The target is a thioesterase from Thalassospira.

Target sequence: MAVFTYQQKVLFQHCDPAGIVFYPRYFEMVNATVEEWFDAVIGCGFPTMHGPMQAAVPTAGLTIAFTAPSMLGDQLEFRLEPMRIGRSSLELEIAAFAGDEQRLKTTVTLVFTKKGAGKSVAWPDDLRAKIEKEINQVVENNA

Starting binder: MSLDDSGFEVKAKVKEEERDDGRIENTIELEITFRDDPWDEERVRQAILDAFEEAAEELEPFR

A model of the two together, with the target as the first chain:
Amino acid sequence: MAVFTYQQKVLFQHCDPAGIVFYPRYFEMVNATVEEWFDAVIGCGFPTMHGPMQAAVPTAGLTIAFTAPSMLGDQLEFRLEPMRIGRSSLELEIAAFAGDEQRLKTTVTLVFTKKGAGKSVAWPDDLRAKIEKEINQVVENNA
Amino acid sequence: MSLDDSGFEVKAKVKEEERDDGRIENTIELEITFRDDPWDEERVRQAILDAFEEAAEELEPFR
Repeated sequence: MAVFTYQQKVLFQHCDPAGIVFYPRYFEMVNATVEEWFDAVIGCGFPTMHGPMQAAVPTAGLTIAFTAPSMLGDQLEFRLEPMRIGRSSLELEIAAFAGDEQRLKTTVTLVFTKKGAGKSVAWPDDLRAKIEKEINQVVENNA
Repeated sequence: MSLDDSGFEVKAKVKEEERDDGRIENTIELEITFRDDPWDEERVRQAILDAFEEAAEELEPFR
């Protein structure tokens, strides 16, 4: 199984007047990558999560290192790997590339929540199992 | 938005470091603490975005 990727072309709306991507736009692209990963890979997209499940995965921690600027017209490939799952948490690593050049690397920590719980709650067993399968695949790919 | 009694708090740190090859690496780190129901993901997302914008202004990266 291959690393999940999300493709994003840098558009005018992402850039400052000099044509360089404005840092907060990257956060939006990272969020899109996470959302698409849940849908395409885990099989539990946000409509299902927020609707019938009455659940959400808000961000509890974020570190982004920017190593090179991205420019208007660049084709970015966001690569996502799930790294660790805790009782209620999930740590993801995401890196964006233009060709062979890394433009950023981020670690995102999500927590699983349900409406009305007042705090994070344990992952449902079926979601945990699906995510663990993907984490195990990452371990095999990196071995 | 930092409200003492709100459901969450966002802390931001920024860092500029010169790498061994002479390039500048900018880092933004956010820590979100939930003190109440974190269900309102849109509000959390907007607060993170606001903190991100403030942090980016402090860095003066490639501009």

Every structure here is computed rather than measured, and each effect on binding is a judgement drawn from how a prediction model rates the interface.

What happens when the binder takes P38W, E53F and R63Y together? Its loop residue Pro38 rests on target Pro58 and Thr113. Its helical Glu53 touches target Pro24 and forms a salt bridge with Arg25, while its terminal Arg63 pairs with target Asp16.

Predicted binding is essentially unchanged, so the starting design remains the incumbent, the best so far. Trp38 finds no steady partner, Phe53 lies against target Phe22 and Pro24, and Tyr63 grazes target Ile20. Both salt bridges disappear, which suggests that neither is essential, although the new aromatic contact may compensate.

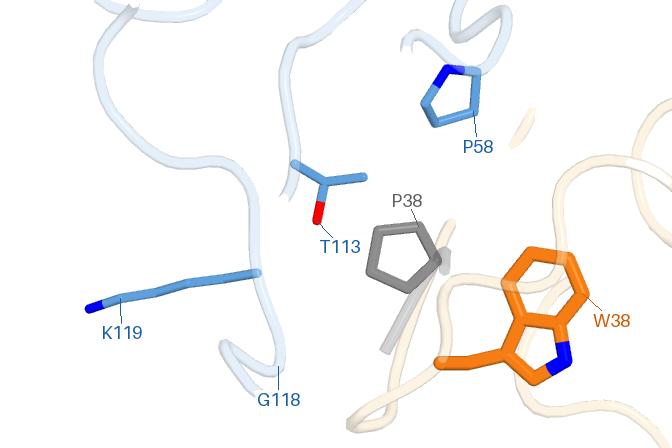
P38W beside target Pro58, Thr113, Gly118 and Lys119, with the old side chain gray, the new one orange and target residues blue. Each close-up shows one of several predicted models, with close polar atoms joined by dashes; the description keeps to bonds found in a majority of the models.

How does the binder fare with I28T, I32W and F52E? In its third strand, Ile28 makes a backbone hydrogen bond with target Ile64 and touches Phe66, while Ile32 bonds likewise with target Ala60 and touches Thr59. From the helix, Phe52 contacts target Tyr23, Pro24, Phe27, Leu62, Ile64 and Phe66.

The result is a large predicted loss, with no reliable placement of the binder. Putting a charge into a hydrophobic patch is a plausible cause, but the polar Thr28 or bulky Trp32 could also disturb the strand pairing.

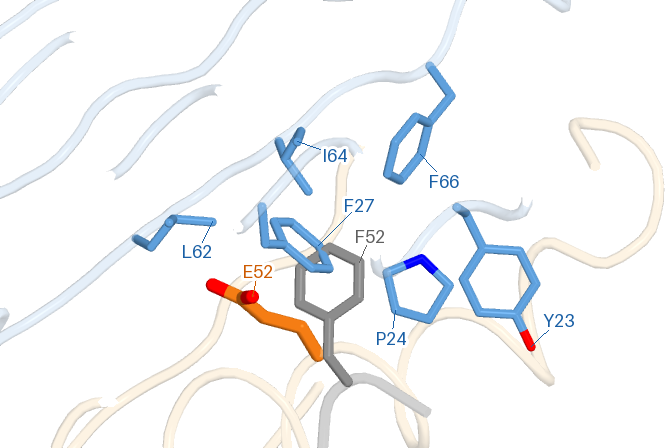
F52E among target Tyr23, Pro24, Phe27, Leu62, Ile64 and Phe66.

What does L49I do alone? Leu49, on the binder's helix, sits against target Pro24 and Phe27.

The edit is expected neither to help nor to hurt, and it is not kept. Ile49 retains target Phe27 and trades Pro24 for Glu28, while binder Glu41 loses its packing against target His50. Two hydrophobic side chains of equal size seem to serve about equally well.

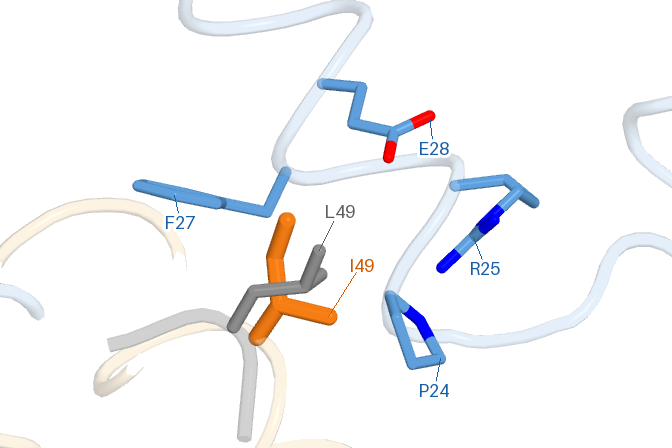
L49I with target Pro24, Arg25, Phe27 and Glu28.

What follows from V14T, I32V and A56S? Val14, in the binder's second strand, has no stable target contact. Ile32 lies over target Thr59 and Ala60, and the binder's helical Ala56 meets target Tyr23.

The prediction stays level and the incumbent stands. Thr14 still has no partner, Val32 gives up target Thr59 but keeps its packing and backbone bond with Ala60, and Ser56 still meets target Tyr23. These modest edits probably pass because the strand pairing survives and position 56 stays small.

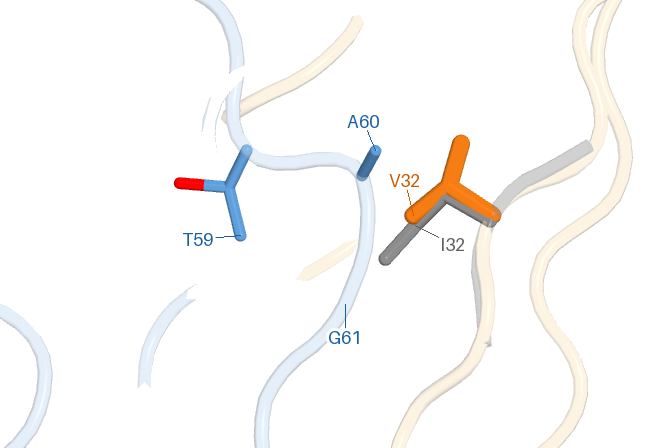
I32V next to target Thr59, Ala60 and Gly61.

Where do T27V and F62I lead? Binder Thr27, in the third strand, only brushes target Thr63, Ile64 and Ala65. Phe62, in the binder's tail, leans on target Ala68 and Pro69.

There is no appreciable predicted change, and neither edit is retained. Val27 settles against target Ala65, while Ile62 holds only target Pro69. Binder Glu25 adds a hydrogen bond to target Thr67, and binder Glu29 reaches target Thr63. Closer contact along the strand may offset the reduced contact at the tail.

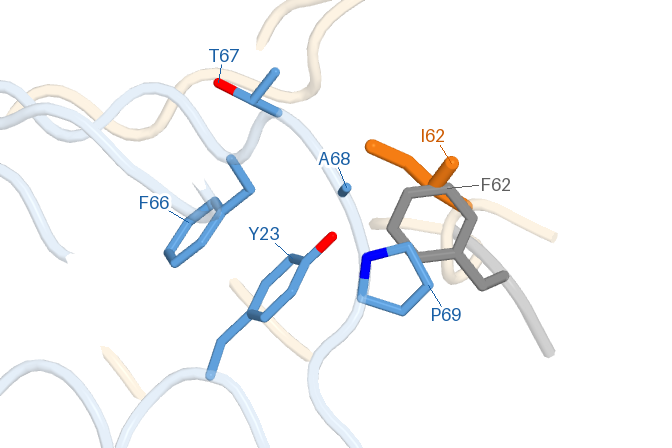
F62I near target Tyr23, Phe66, Thr67, Ala68 and Pro69.

What is the effect of N26D, E41K and E53D? The binder's strand residue Asn26 hydrogen-bonds to target Tyr23 and pairs with the backbone of Phe66. On the helix, Glu41 hydrogen-bonds to target His50 and touches target Ala56 and Pro58, while Glu53 contacts target Pro24 and Arg25.

Together they are expected to hurt badly, and no dependable complex emerges. Asp26 replaces a neutral amide with a charge, and Lys41 reverses the charge facing target His50, so either could be responsible. Asp53 seems a weaker suspect, since the first round tolerates losing that salt bridge.

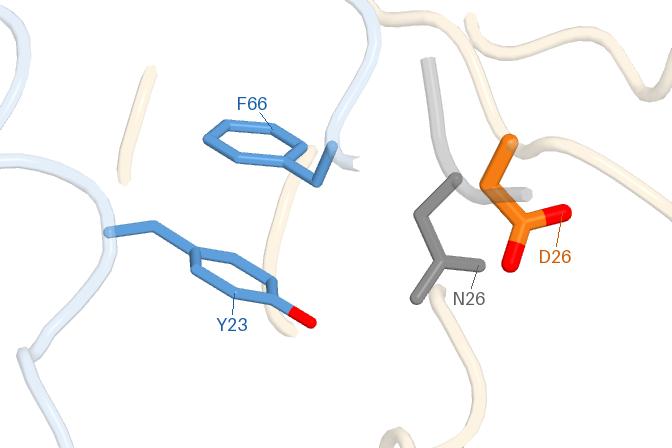
N26D with target Tyr23 and Phe66.

Does D4F alter the prediction? Asp4 lies in the binder's first strand and has no regular partner on the target.

Modelled binding is much the same, so the incumbent keeps Asp4. Phe4 makes no lasting contact either, presumably because this position is too remote for an aromatic ring to reach the target.

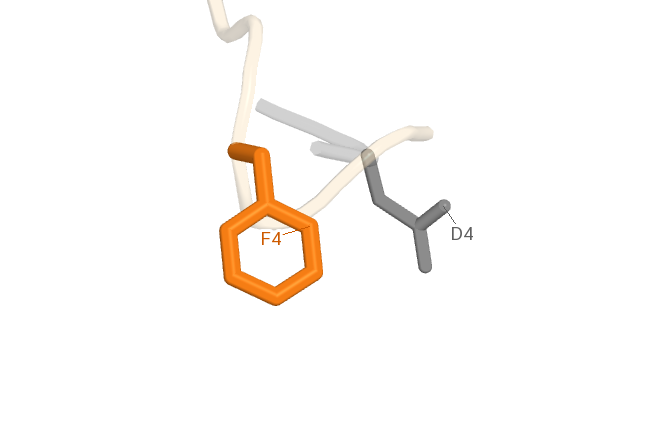
D4F, with no target residue close enough to be drawn.

How do R23H, A56L and R63M play out? The binder's strand residue Arg23 skims target Thr67 and Glu101, its Ala56 sits against target Tyr23, and its Arg63 forms a salt bridge with target Asp16.

A large predicted loss follows, leaving no trustworthy contacts to inspect. Leucine may be too big beside target Tyr23, where alanine and serine both fit, but this round cannot separate its effect from those of the other edits.

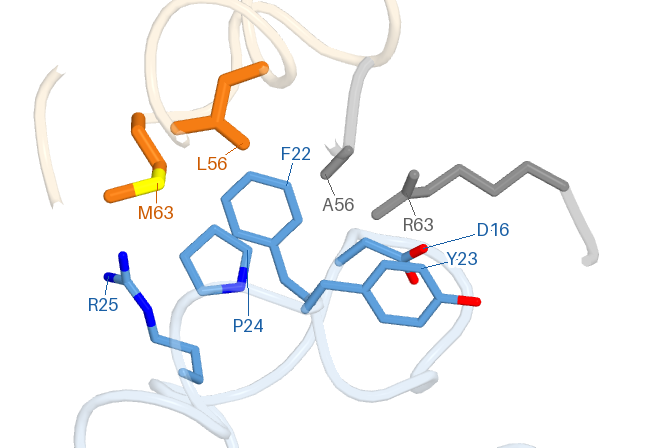
A56L and R63M with target Asp16, Phe22, Tyr23, Pro24 and Arg25.

What comes of F34L? Phe34, toward the end of the binder's third strand, covers target Pro58 and Ala60.

Expected binding hardly moves, and Phe34 stays. Leu34 touches target Pro58 but no longer Ala60, suggesting that a smaller hydrophobic group can do the job without an aromatic ring.

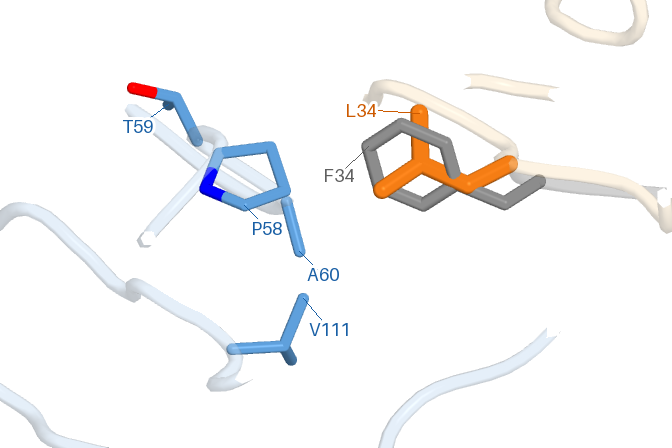
F34L beside target Pro58, Thr59, Ala60 and Val111.

What if I32V is combined with R45N and F52I? Binder Ile32 contacts target Thr59 and Ala60, and the helical Arg45 lightly touches target Phe27 and Asn31. Binder Phe52 spans target Tyr23, Pro24 and Phe27 as well as the target strand residues Leu62, Ile64 and Phe66.

This round brings a predicted gain, and all three edits enter the incumbent. Val32 keeps target Ala60, Asn45 lies against target Phe27, and Ile52 retains only target Tyr23, Pro24 and Phe27. Binder Glu41 gains a hydrogen bond to the backbone of target Val57, while binder Glu53 and Leu59 ease off target Pro24 and Tyr23, respectively. Smaller side chains may let the helix seat better, though no single edit can take the credit.

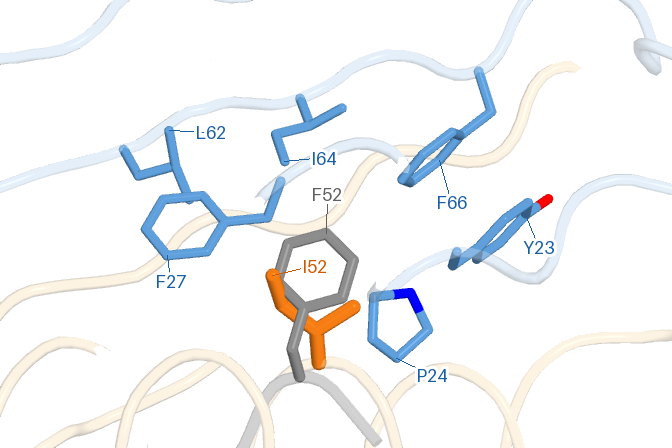
F52I among target Tyr23, Pro24, Phe27, Leu62, Ile64 and Phe66.

How does this incumbent respond to R23Y, I28T and L59G? Its Arg23 now forms a salt bridge with target Glu101, its Ile28 pairs with target Ile64 and touches Phe66, and its loop residue Leu59 grazes target Tyr23.

The edits are expected to hurt severely, and the binder's position becomes uncertain. Both rounds containing I28T fare this way, hinting that target Phe66 favors a hydrophobic neighbor. Neither isolates that edit, however, and removing the arginine or adding a flexible glycine could also matter.

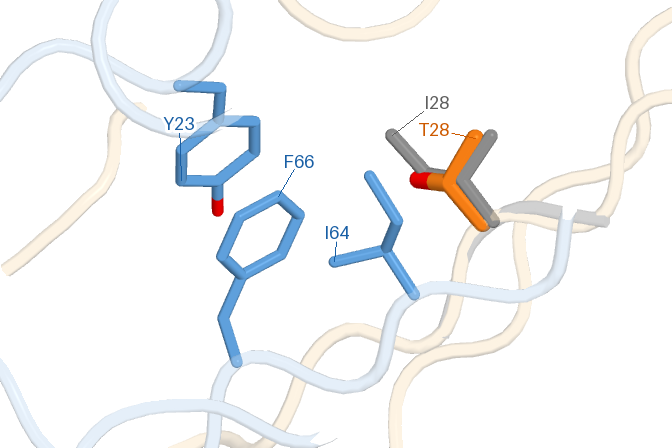
I28T with target Tyr23, Ile64 and Phe66.

What do E29T, W39S and E42R bring? The binder's strand residue Glu29 rests on target Thr63, its loop residue Trp39 now leans only on target Lys115, and its helical Glu42 has no steady target contact.

They are expected to help, and all are carried forward. Thr29 just brushes target Leu62 and Thr63, Ser39 skims target Ala56 and Thr113 through Lys115, and Arg42 has no partner. Elsewhere, binder Phe34 reaches target Val111 and binder Val44 reaches target Pro58. Removing the bulky tryptophan might let its neighbors settle, but the edited residues' own contacts do not explain the gain.

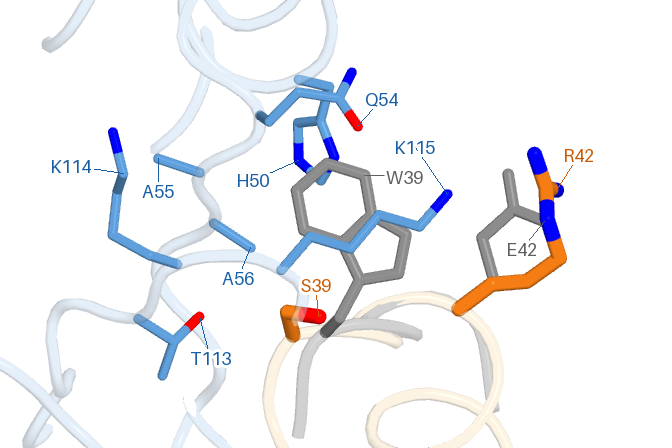
W39S and E42R near target His50, Gln54, Ala56, Thr113 and Lys115.

What difference does F62L make? In the incumbent, the tail residue Phe62 no longer has any consistent contact with the target.

The outcome is a predicted gain, attributable to this edit alone, and it joins the incumbent. Binder Leu62 nestles against target Phe66, Thr67, Ala68 and Pro69, and binder Asn26 adds packing against Phe66. Leucine's shape probably suits this surface better than a flat ring does. Isoleucine reaches only Pro69 in its earlier round, although in a different background.

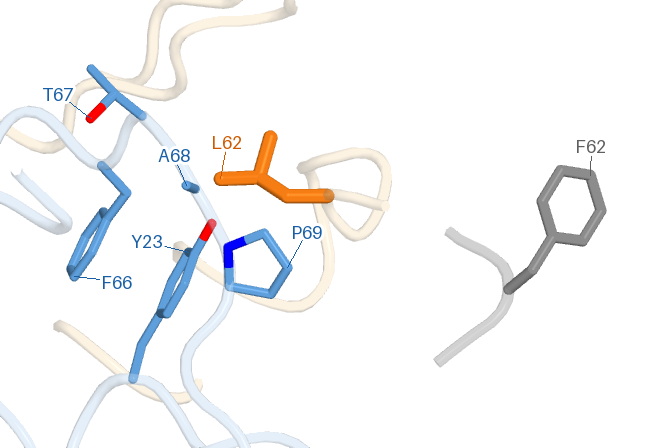
F62L beside target Tyr23, Phe66, Thr67, Ala68 and Pro69.

What happens when L49I returns alongside A51V? On the binder's helix, Leu49 now touches target Pro24, Phe27 and Glu28, while Ala51 has no stable target partner.

The pair is expected to help, and the incumbent takes both. Ile49 keeps target Phe27 and Glu28, and Val51 stays out of contact. Binder Asn26 and Asp37 gain packing against target Tyr23 and Gly118, respectively, while binder Phe34, Pro38 and Val44 lose it against target Val111, Gly118 and Pro58. These exchanges offer no clear explanation. Since L49I alone is neutral earlier, Val51 may adjust the binder's own packing, or the altered background may favor Ile49.

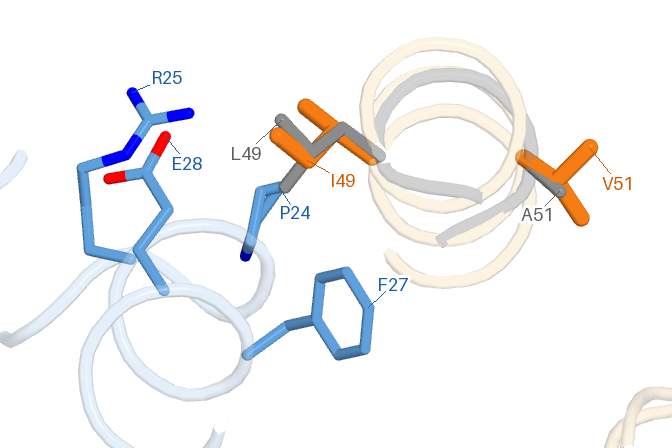
L49I and A51V with target Pro24, Arg25, Phe27 and Glu28.

How does A56S fare by itself? The binder's helical Ala56 still sits against target Tyr23.

The prediction is about even, and alanine stays. Ser56 preserves that contact, although binder Leu62 slips off target Pro69. As before, a small side chain appears to fit with or without a hydroxyl group.

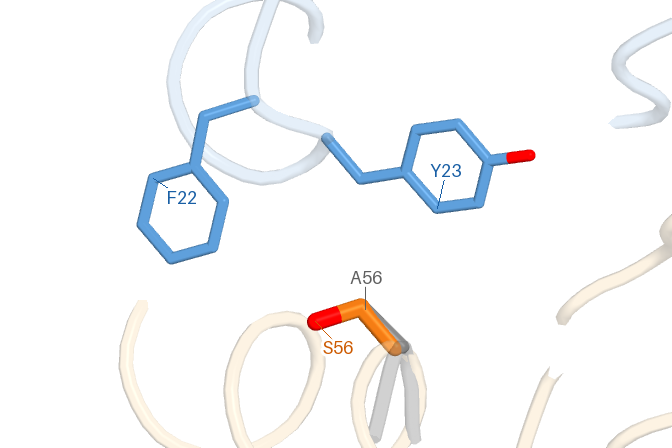
A56S next to target Phe22 and Tyr23.

What is the effect of T33I? Thr33 belongs to the binder's third strand but has no steady target contact.

Neither gain nor loss is predicted, and the edit is dropped. Ile33 has no partner either. Side chains alternate sides along a strand, so this one probably points away from the surface that binder Val32 and Phe34 touch.

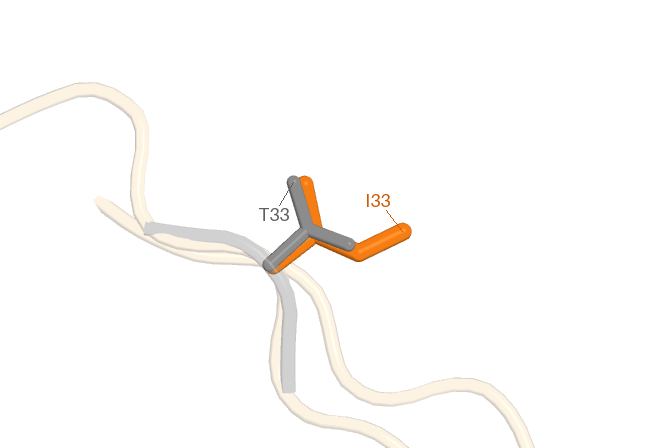
T33I, with no target residue near enough to be drawn.

Where do D36S, D37L and R63L take the design? In the binder's loop, Asp36 grazes target Gly118, while Asp37 lies against that glycine and hydrogen-bonds to the backbone of target Gly116. Binder Arg63 now only brushes target Pro69.

The predicted loss is large, and no credible bound arrangement remains. Leucine's side chain cannot accept the hydrogen bond that Asp37 does, making D37L a reasonable suspect, though the other edits may contribute.

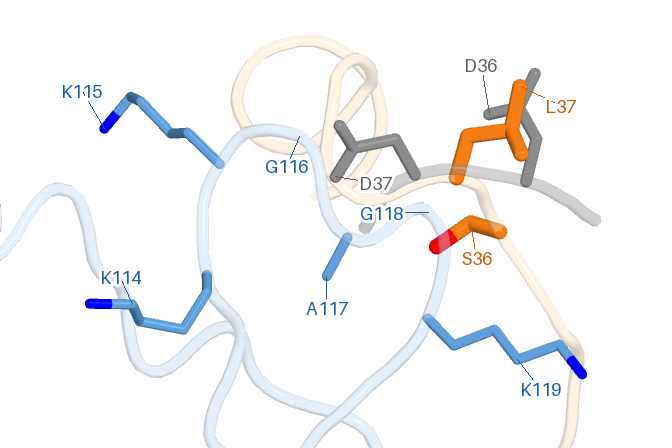
D37L and D36S beside the target loop from Lys114 to Lys119.

What results from E25D, D37E and S39T? The binder's strand residue Glu25 lies across target Ala65 and Thr67. Its Asp37 engages target Gly116 and Gly118, and its Ser39 lightly touches target Ala56 and Thr113 through Lys115.

These edits are expected to hurt, so the incumbent stands. Asp25 keeps only target Thr67, Glu37 loses the hydrogen bond and merely grazes target Gly118, and Thr39 has no steady contact, although binder Phe34 regains target Val111. Because every charge is preserved, side-chain length and shape probably matter, with the blame not assignable to one position.

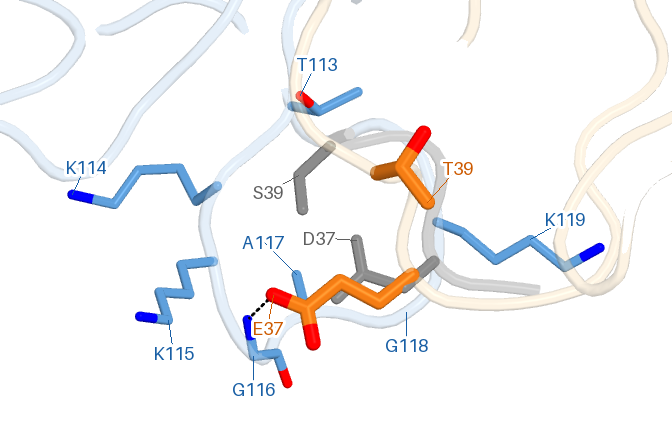
D37E and S39T beside the target loop from Thr113 to Lys119.

The best design overall carries E29T, I32V, W39S, E42R, R45N, L49I, A51V, F52I and F62L, which add up to a large predicted gain over the start.

Its sequence is: MSLDDSGFEVKAKVKEEERDDGRIENTITLEVTFRDDPSDERRVNQAIIDVIEEAAEELEPLR

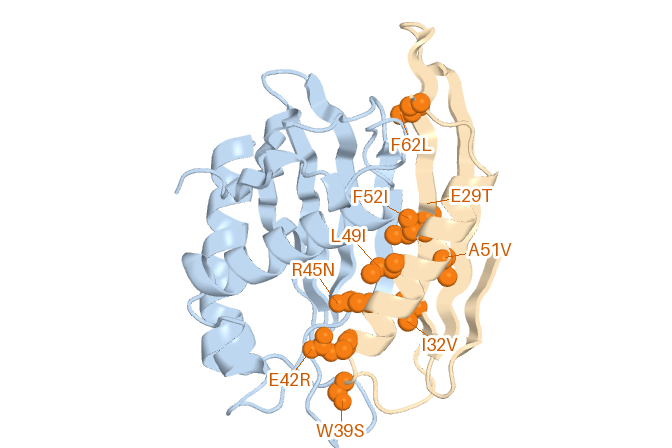
The whole final complex, with the target pale blue, the binder pale orange and side chains that differ from the start shown as orange spheres.

The predictions favor a binder that pairs a strand with the target's backbone, joining binder Asn26, Ile28, Leu30 and Val32 to target Phe66, Ile64, Leu62 and Ala60, respectively. Along that strand they favor a neutral amide at 26 for target Tyr23, moderately sized hydrophobic residues at 28, 30 and 32, and phenylalanine or leucine at 34 for target Pro58.

On the binder's helix, aliphatic side chains at 48, 49 and 52 cover the patch around target Tyr23, Pro24 and Phe27, with a small residue at 56. Leucine at binder position 62, reaching target Phe66 through Pro69, has the clearest individual support. The favored design also keeps polar anchors, with Asp37 bonding to target Gly116 and Glu41 to target His50 and Val57, whereas the starting salt bridges appear dispensable.

The warnings are less certain because they come from combined edits. The predictions disfavor binders with an acid at 26 or 52, threonine at 28, lysine at 41, extra bulk at 32 or 56, or a replacement for Asp37, even one as similar as glutamate.